Q: The target is a copper(I)-binding protein, with this sequence: MIHRRILLGALPLLPVAAQAHHHQGQVQPVQHQHGATSLGPLRVEAPWTRAALEGRQGAGFMTIRNTGTVADRLVSATSPVAGRVELHTHLRDGDVMRMRPVEDIPVPAGGSATLQPGGLHLMFMGLNRTLVAGETVPVTLRFAAAGEVTVQLRVQAAGARGHGH

The starting design is a helical minibinder of 75 residues: MSEIEKLMEKFKKENEIPDDVAYAILAFALAFLKKTGSIEKAIELLRKEAEKIKKIDPTLHFFAKKFAKYLEEQQ

In silico complex, binder last:
Amino acid sequence: MIHRRILLGALPLLPVAAQAHHHQGQVQPVQHQHGATSLGPLRVEAPWTRAALEGRQGAGFMTIRNTGTVADRLVSATSPVAGRVELHTHLRDGDVMRMRPVEDIPVPAGGSATLQPGGLHLMFMGLNRTLVAGETVPVTLRFAAAGEVTVQLRVQAAGARGHGH
Amino acid sequence: MSEIEKLMEKFKKENEIPDDVAYAILAFALAFLKKTGSIEKAIELLRKEAEKIKKIDPTLHFFAKKFAKYLEEQQ
């Protein structure tokens, strides 16, 4: 079975996957392309944040694309600019917007997750500095399958051509 | 706490605005006030900023315009 031996040539990947009980040895190299950051099959695109005040809350946004065949989940995030980063969604109740924490954000196989105003977002709790337009903010994202990646959120510049133009 | 910060806390409560939205608007308003030294100019710049962000952040656009009007009414 010649194609079986090709599959046997992939056996090192299977033992590494079996040792995923440790999880640390399976992290894919980080790659940057056209303002996107890659982590294995995941691409984090257009990461940005609003202006925000020291001591207050802020929000982070991005699109997470999954080019792979296995579904993933964003399970947590951290940033040196905040005491805590939470995963949230907005719920619309008439003219009122409410925030609700979520435990994770699914990223479907072959699909994407969009974190955007009025929907899913990162919530920065206890900012230790003011976020000013033109700066970048590092955020480390942890995915259940793909591992960890650090992305740079661009603080939205006033009067720019909008996001990613 | 500055006067504009007190006004934002009242405005936020009255309009049930999420903290991240309210404090982004306040950040812009404080920056414009610092830059211009004039609440009237800061209000004008806040309105202009609100229009520029409409496509990418319609929630912030809506409440920033409301806050600009609220500030103007307090003058």

Where do they meet?

A: The target's site includes strand residues Trp48, Arg50 and Met97, a loop stretch from Ala51 to Gln57, Pro117, and the region from Ala158 to His163. The binder lays helix 2 along Arg50 to Leu53 and brings helix 3 near Ala158. All structures and outcomes here are computed predictions, not measurements. Each trial makes swaps in the binder and is compared with the reference, the best design so far.

Q: What happens with D20Y, L26K, K52R and I53F?

A: The modelled interaction gets much weaker, with no reliable pose. In the reference, binder Asp20 on helix 2 forms a salt bridge with target Arg50, and Leu26 touches target Leu53. Tyrosine removes the acid and lysine puts charge into a nonpolar contact, but neither can be blamed alone.

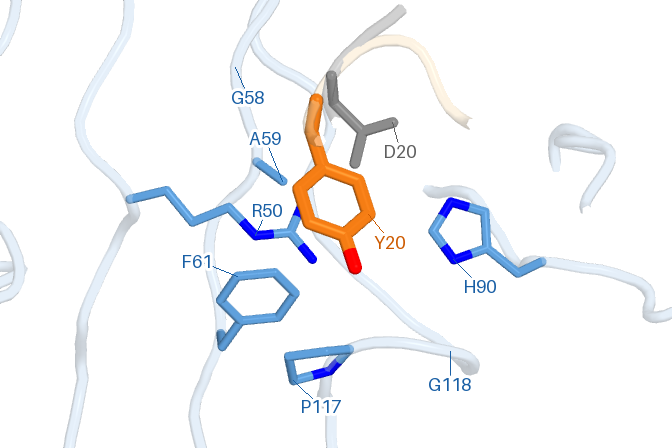
D20Y overlaid on the reference pose near target Arg50, Gly58 and Ala59, with the old side chain gray, the new one orange and target residues blue. Throughout, dashed lines are the polar contacts of just the one model drawn; only those that persist from model to model count as bonds in the text.

Q: And E16D, D20Y, I56T and L60M?

A: This scores far below the reference, and its placement is uncertain. Asp20 is again replaced, while shortening the binder's loop residue Glu16 may strain its salt bridge with target Arg98.

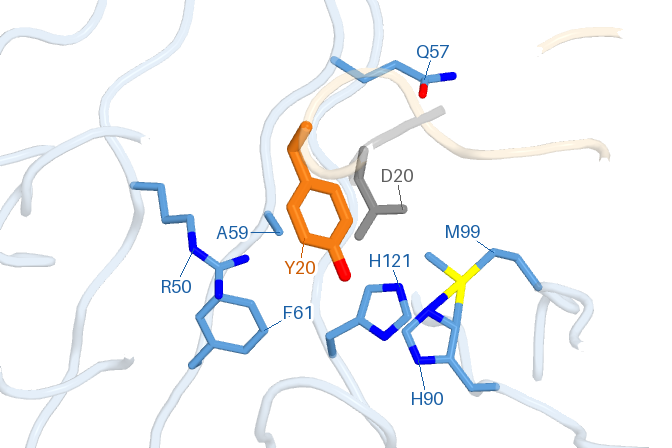
D20Y with target Arg50, Gln57 and Ala59.

Q: How about D19E, L26H, I56M and D57I?

A: The predicted effect is strongly negative, leaving no dependable pose. Binder Asp57, in the loop after helix 3, also pairs with target Arg50, which isoleucine cannot do. That is one plausible cause among the four swaps.

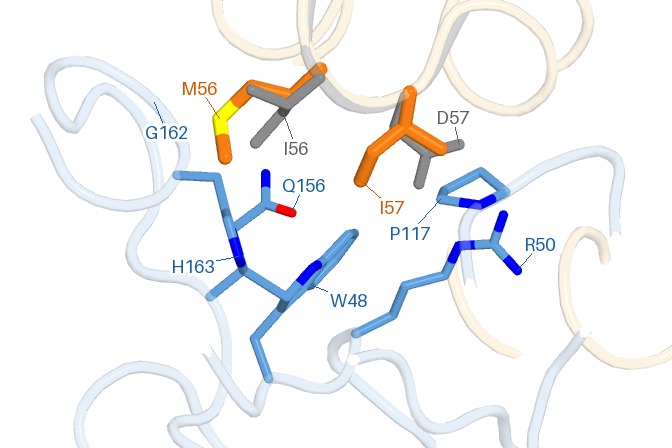
D57I and I56M overlaid on the reference pose near target Trp48, Arg50 and Pro117.

Q: What does F28L do?

A: The modelled interaction gets stronger, and this becomes the reference. On helix 2, leucine rests against target Ala51 as phenylalanine did, and binder Leu60 now reaches target Arg50. The smaller side chain may let the surfaces settle closer.

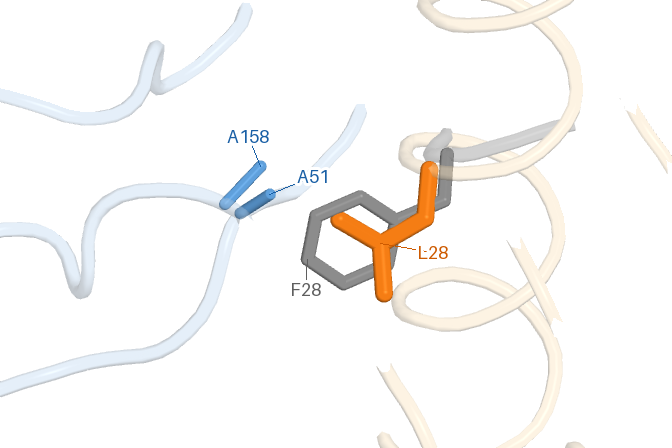
F28L beside target Ala51 and Ala158.

Q: What about I56K, T59E and F63Y?

A: They score level with the reference and are not kept. On binder helix 4, Glu59 trades threonine's contact with target Met97 for a salt bridge with Arg50, but binder Leu60 loses touch with that arginine, perhaps cancelling the gain. Binder Lys56 still lies against target Trp48.

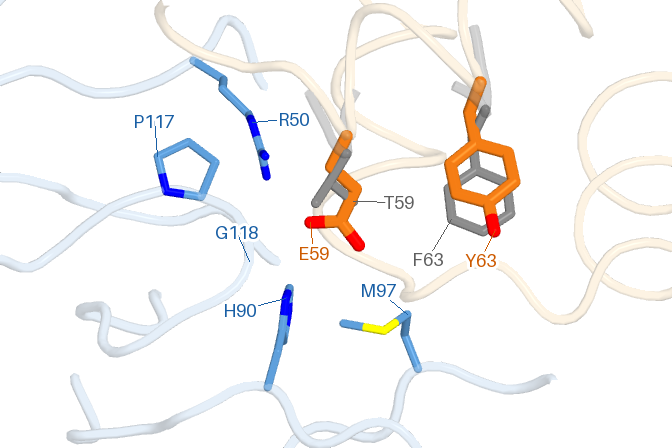
T59E and F63Y with target Arg50, His90 and Met97.

Q: And D20K, E49N, I53L and I56L?

A: By the model, this is far less likely to bind, and no pose is trustworthy. Lysine at binder position 20 would face target Arg50 with like charge. The helix 3 swaps may also disturb contacts with target Ala158, Gly159 and Trp48.

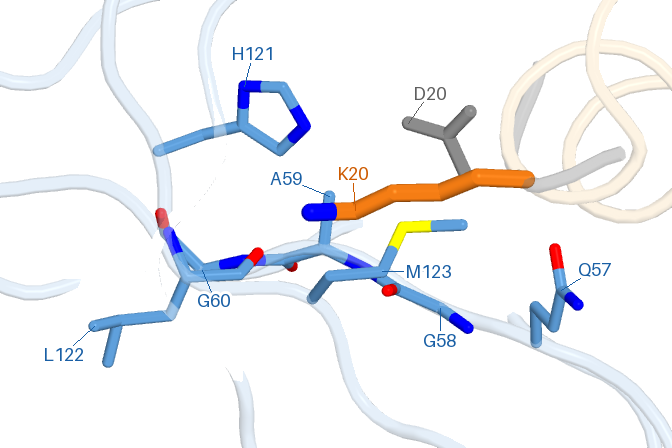
D20K overlaid on the reference pose near target Gln57, Gly58 and Met123.

Q: What does E9K do?

A: The predicted effect is large and negative, with no convincing placement. Binder Glu9, on helix 1, forms a salt bridge with target Arg56 in the reference. Reversing its charge probably turns attraction into repulsion in this pose.

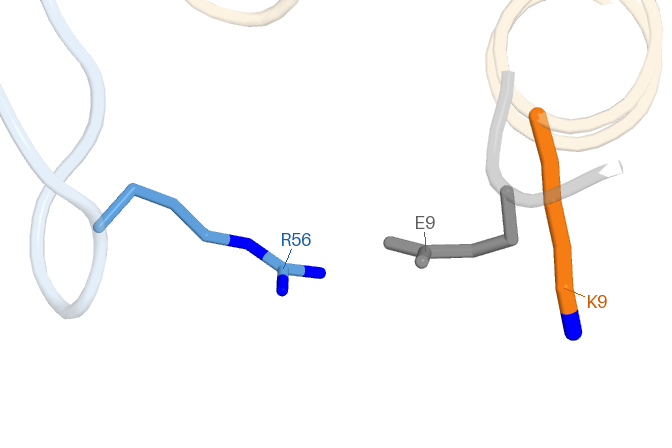
E9K with target Arg56.

Q: How do A27I, I56K and T59E fare?

A: They score above the reference and replace it. The pose shifts. Binder Ala27 sat against target Ala51 to Leu53, whereas the bulkier Ile27 only grazes Ala158. Binder Lys56 leaves target Trp48 and hydrogen-bonds to the backbone of His163. Binder Glu59 pairs with target Arg50 and hydrogen-bonds to His90.

Elsewhere, binder Asp19 gains a hydrogen bond to the backbone of target Gln57. Binder Glu9 loses its bridge to target Arg56, and binder Lys12 comes near that like charge. Since I56K and T59E brought no gain alongside F63Y, A27I may drive the shift, though it is not tested alone.

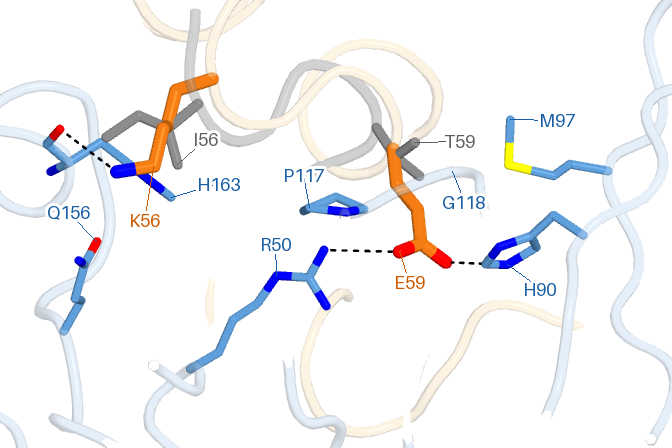
T59E and I56K with target Arg50, His90 and His163.

Q: What comes of P18W, D20Y, Y23L and F62K?

A: The modelled interaction gets far weaker, and the binder has no clear position. Besides the Asp20 salt bridge, this removes aromatic rings from the interface: binder Tyr23 now covers target Ala51 to Leu53, and Phe62 on helix 4 lies against target Arg92, Asp95 and Met97. Any of these losses could matter.

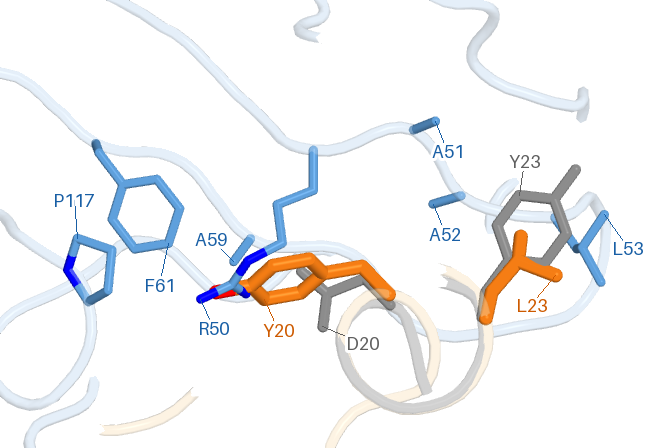
D20Y and Y23L overlaid on the reference pose near target Arg50, Ala51 and Leu53.

Q: And A31K?

A: The predicted effect is neutral, so the reference stays. Neither alanine nor lysine makes lasting contact with the target from this helix 2 position, which probably explains the tolerance.

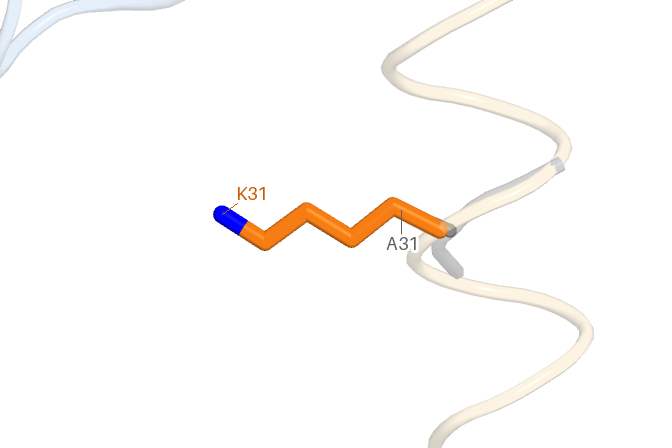
A31K, with no target residue close enough to be drawn.

Q: What about D20N, E49D, F62W and K66R?

A: This scores far below the reference, although most contacts survive. Binder Asn20 hydrogen-bonds to target Arg50 but cannot form a salt bridge. Binder Arg66 keeps lysine's bridge to target Asp95 but loses its backbone hydrogen bond, while Asp49 and Trp62 keep their partners. The lost charge at position 20 is a likely contributor.

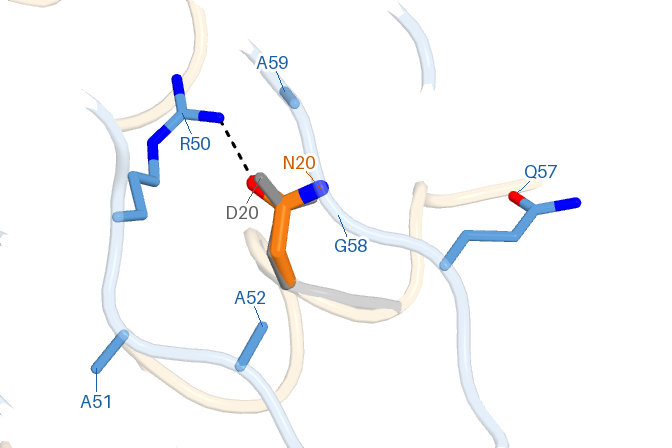
D20N with target Arg50 and Gly58.

Q: How do K12R, E16K, D19M and E59K turn out?

A: They make binding much less likely, by the model, and no pose can be trusted. Binder Lys59 would put positive charge beside target Arg50, and Met19 removes an acid next to target Arg56. Together the swaps probably make the binder too positive for this arginine-bearing surface.

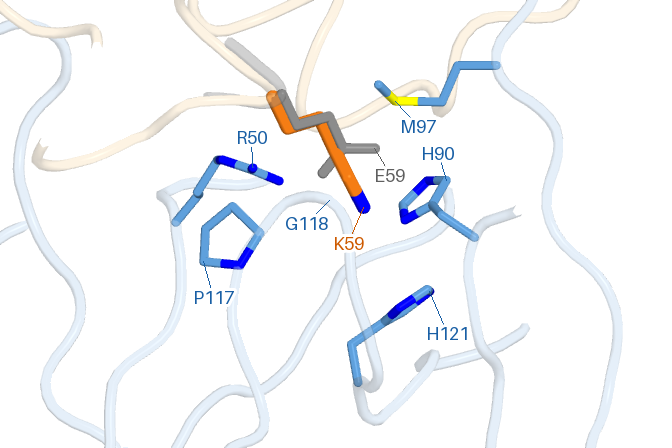
E59K overlaid on the reference pose near target Arg50, His90 and Met97.

Q: And D20P, D57E and K66V?

A: The predicted effect is heavily negative, with the placement unresolved. Binder Asp20 and Asp57 both pair with target Arg50, and here one loses its charge while the other grows longer. Valine also cannot reproduce the bonds from binder Lys66 to target Asp95.

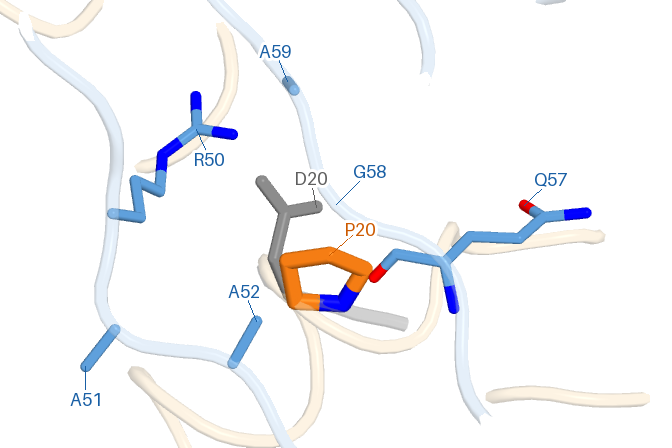
D20P overlaid on the reference pose near target Arg50, Gln57 and Gly58.

Q: What does F63Y do by itself?

A: The modelled interaction is about unchanged, and the swap is not kept. On helix 4, tyrosine retains phenylalanine's contact with target Met97 and adds a hydrogen bond to its backbone. That bond may only repay the cost of taking the groups out of water.

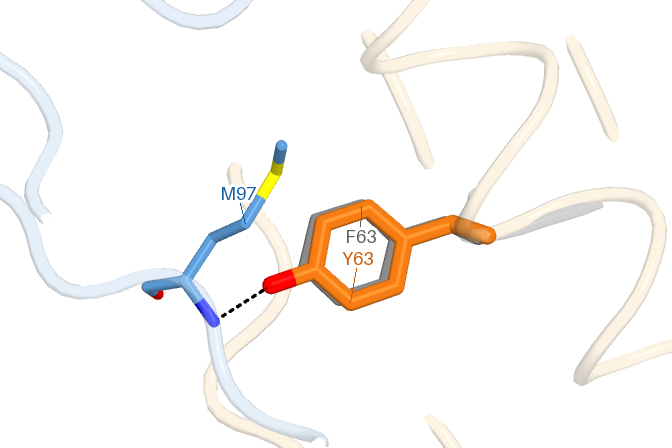
F63Y beside target Met97.

Q: And D20P by itself?

A: It scores below the reference. Binder Pro20 still touches target Arg50 and Gly58, but the salt bridge is gone, and binder Lys56 no longer rests on target His163. This supports a role for the acid, though proline also constrains the backbone. The drop is milder than with D57E and K66V included, suggesting that at least one of those adds harm.

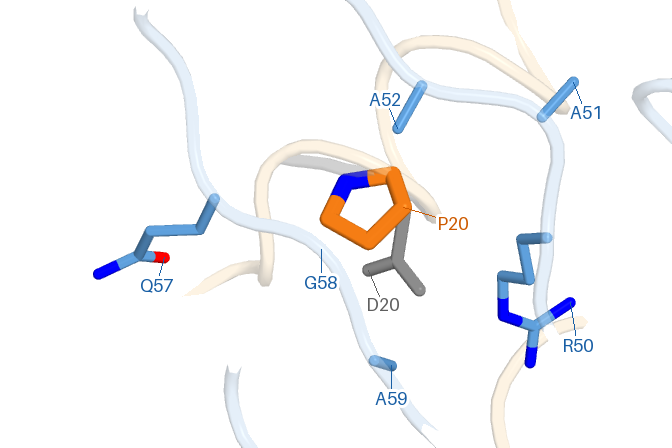
D20P near target Arg50, Gln57 and Gly58, with the old binder overlaid on the new pose.

Q: What happens with E9K, I17V, A31K and F63Y?

A: The predicted effect is positive, and all four carry forward into a new reference. Binder positions 9, 17 and 31 have no stable target contact before or after, and Tyr63 only brushes target Met97. Binder Lys12 no longer sits close to target Arg56, which may ease repulsion, but the contacts otherwise explain little. E9K is probably tolerated now because the pose shift had already broken the Glu9 salt bridge.

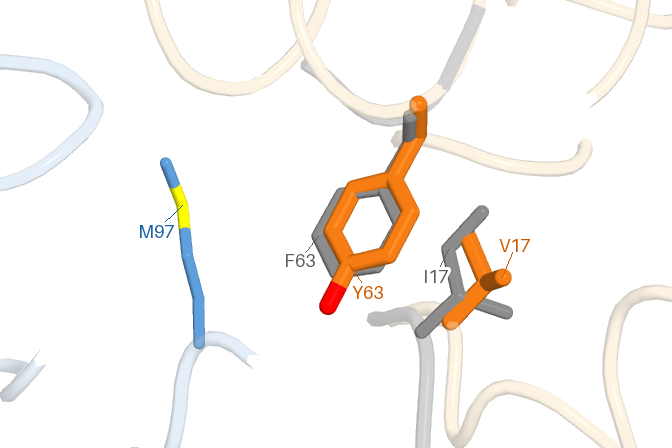
F63Y and I17V, with target Met97.

Q: How about D19Y, I53S and P58K?

A: The modelled interaction gets much weaker. Binder Tyr19 hydrogen-bonds to target Arg56 but gives up aspartate's hold on Gln57. Ser53 loses isoleucine's packing against target Gly159 and Ala160, and binder Glu49 loses its hydrogen bond there. Lys58 hardly reaches target Pro117, where proline sat closely. The damage may be spread across these patches.

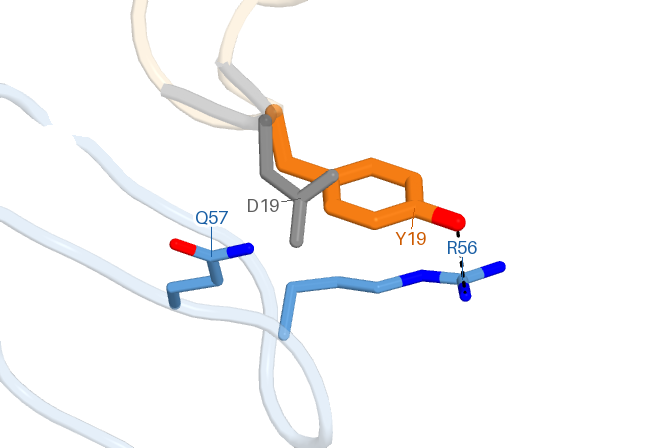
D19Y with target Arg56 and Gln57.

Q: And E49R?

A: By the model it is far less likely to bind, with no credible pose. Binder Glu49, on helix 3, touches target Gly159 and hydrogen-bonds to the backbone of Ala160. A carboxylate can accept a bond from a backbone NH, whereas arginine's side chain cannot, and its charge may also clash with target Arg161.

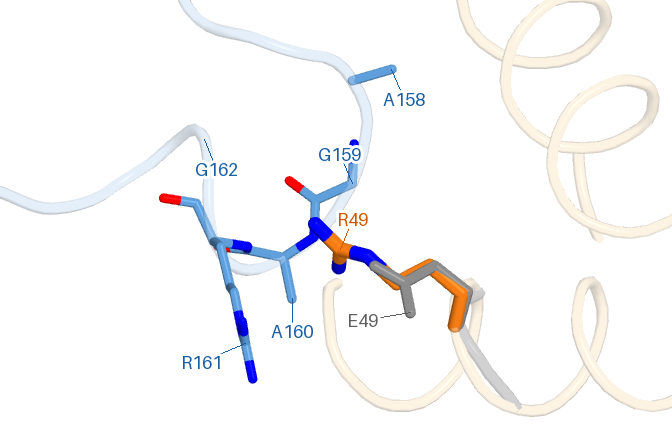
E49R overlaid on the reference pose near target Gly159, Ala160 and Arg161.

Q: Which design is best overall?

A: The one carrying F28L, then A27I, I56K and T59E, then E9K, I17V, A31K and F63Y. It scores far above the start, with a confidently predicted interface. Its sequence is: MSEIEKLMKKFKKENEVPDDVAYAILILALKFLKKTGSIEKAIELLRKEAEKIKKKDPELHFYAKKFAKYLEEQQ

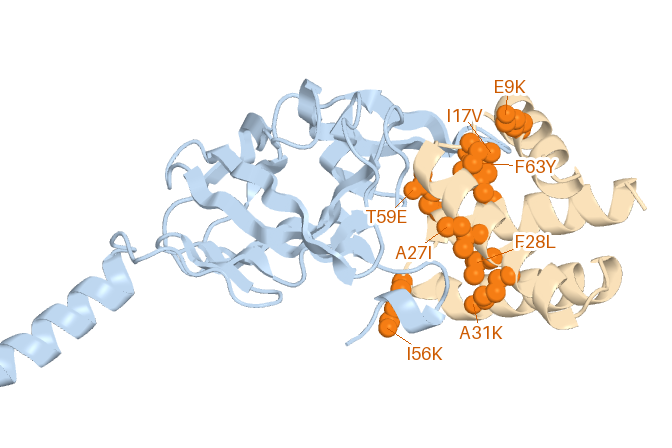
The final complex, with the target pale blue, the binder pale orange and the side chains that differ from the start as orange spheres.

Q: What does this target want from a binder?

A: The predictions favor acids around target Arg50, supplied by binder Asp20, Asp57 and Glu59. Every variant lacking Asp20 scores lower. They also favor side chains that hydrogen-bond to the target's backbone: Asp19 to Gln57, Glu49 to Ala160 and Lys66 to Asp95.

Packing comes from binder Tyr23 on target Ala51 to Leu53, Leu28 and Ile53 around Gly159, Lys56 on His163, Pro58 on Pro117, and Phe62 on Met97. Leucine is preferred to phenylalanine at position 28, while most of the other packing residues are tested only in combination.

The predictions argue against positive charge at binder positions 20, 49 and 59, and against removing the acids that face Arg50. Lysine is tolerated away from the interface, as at position 31, but position 9 shows that such freedom can depend on the pose.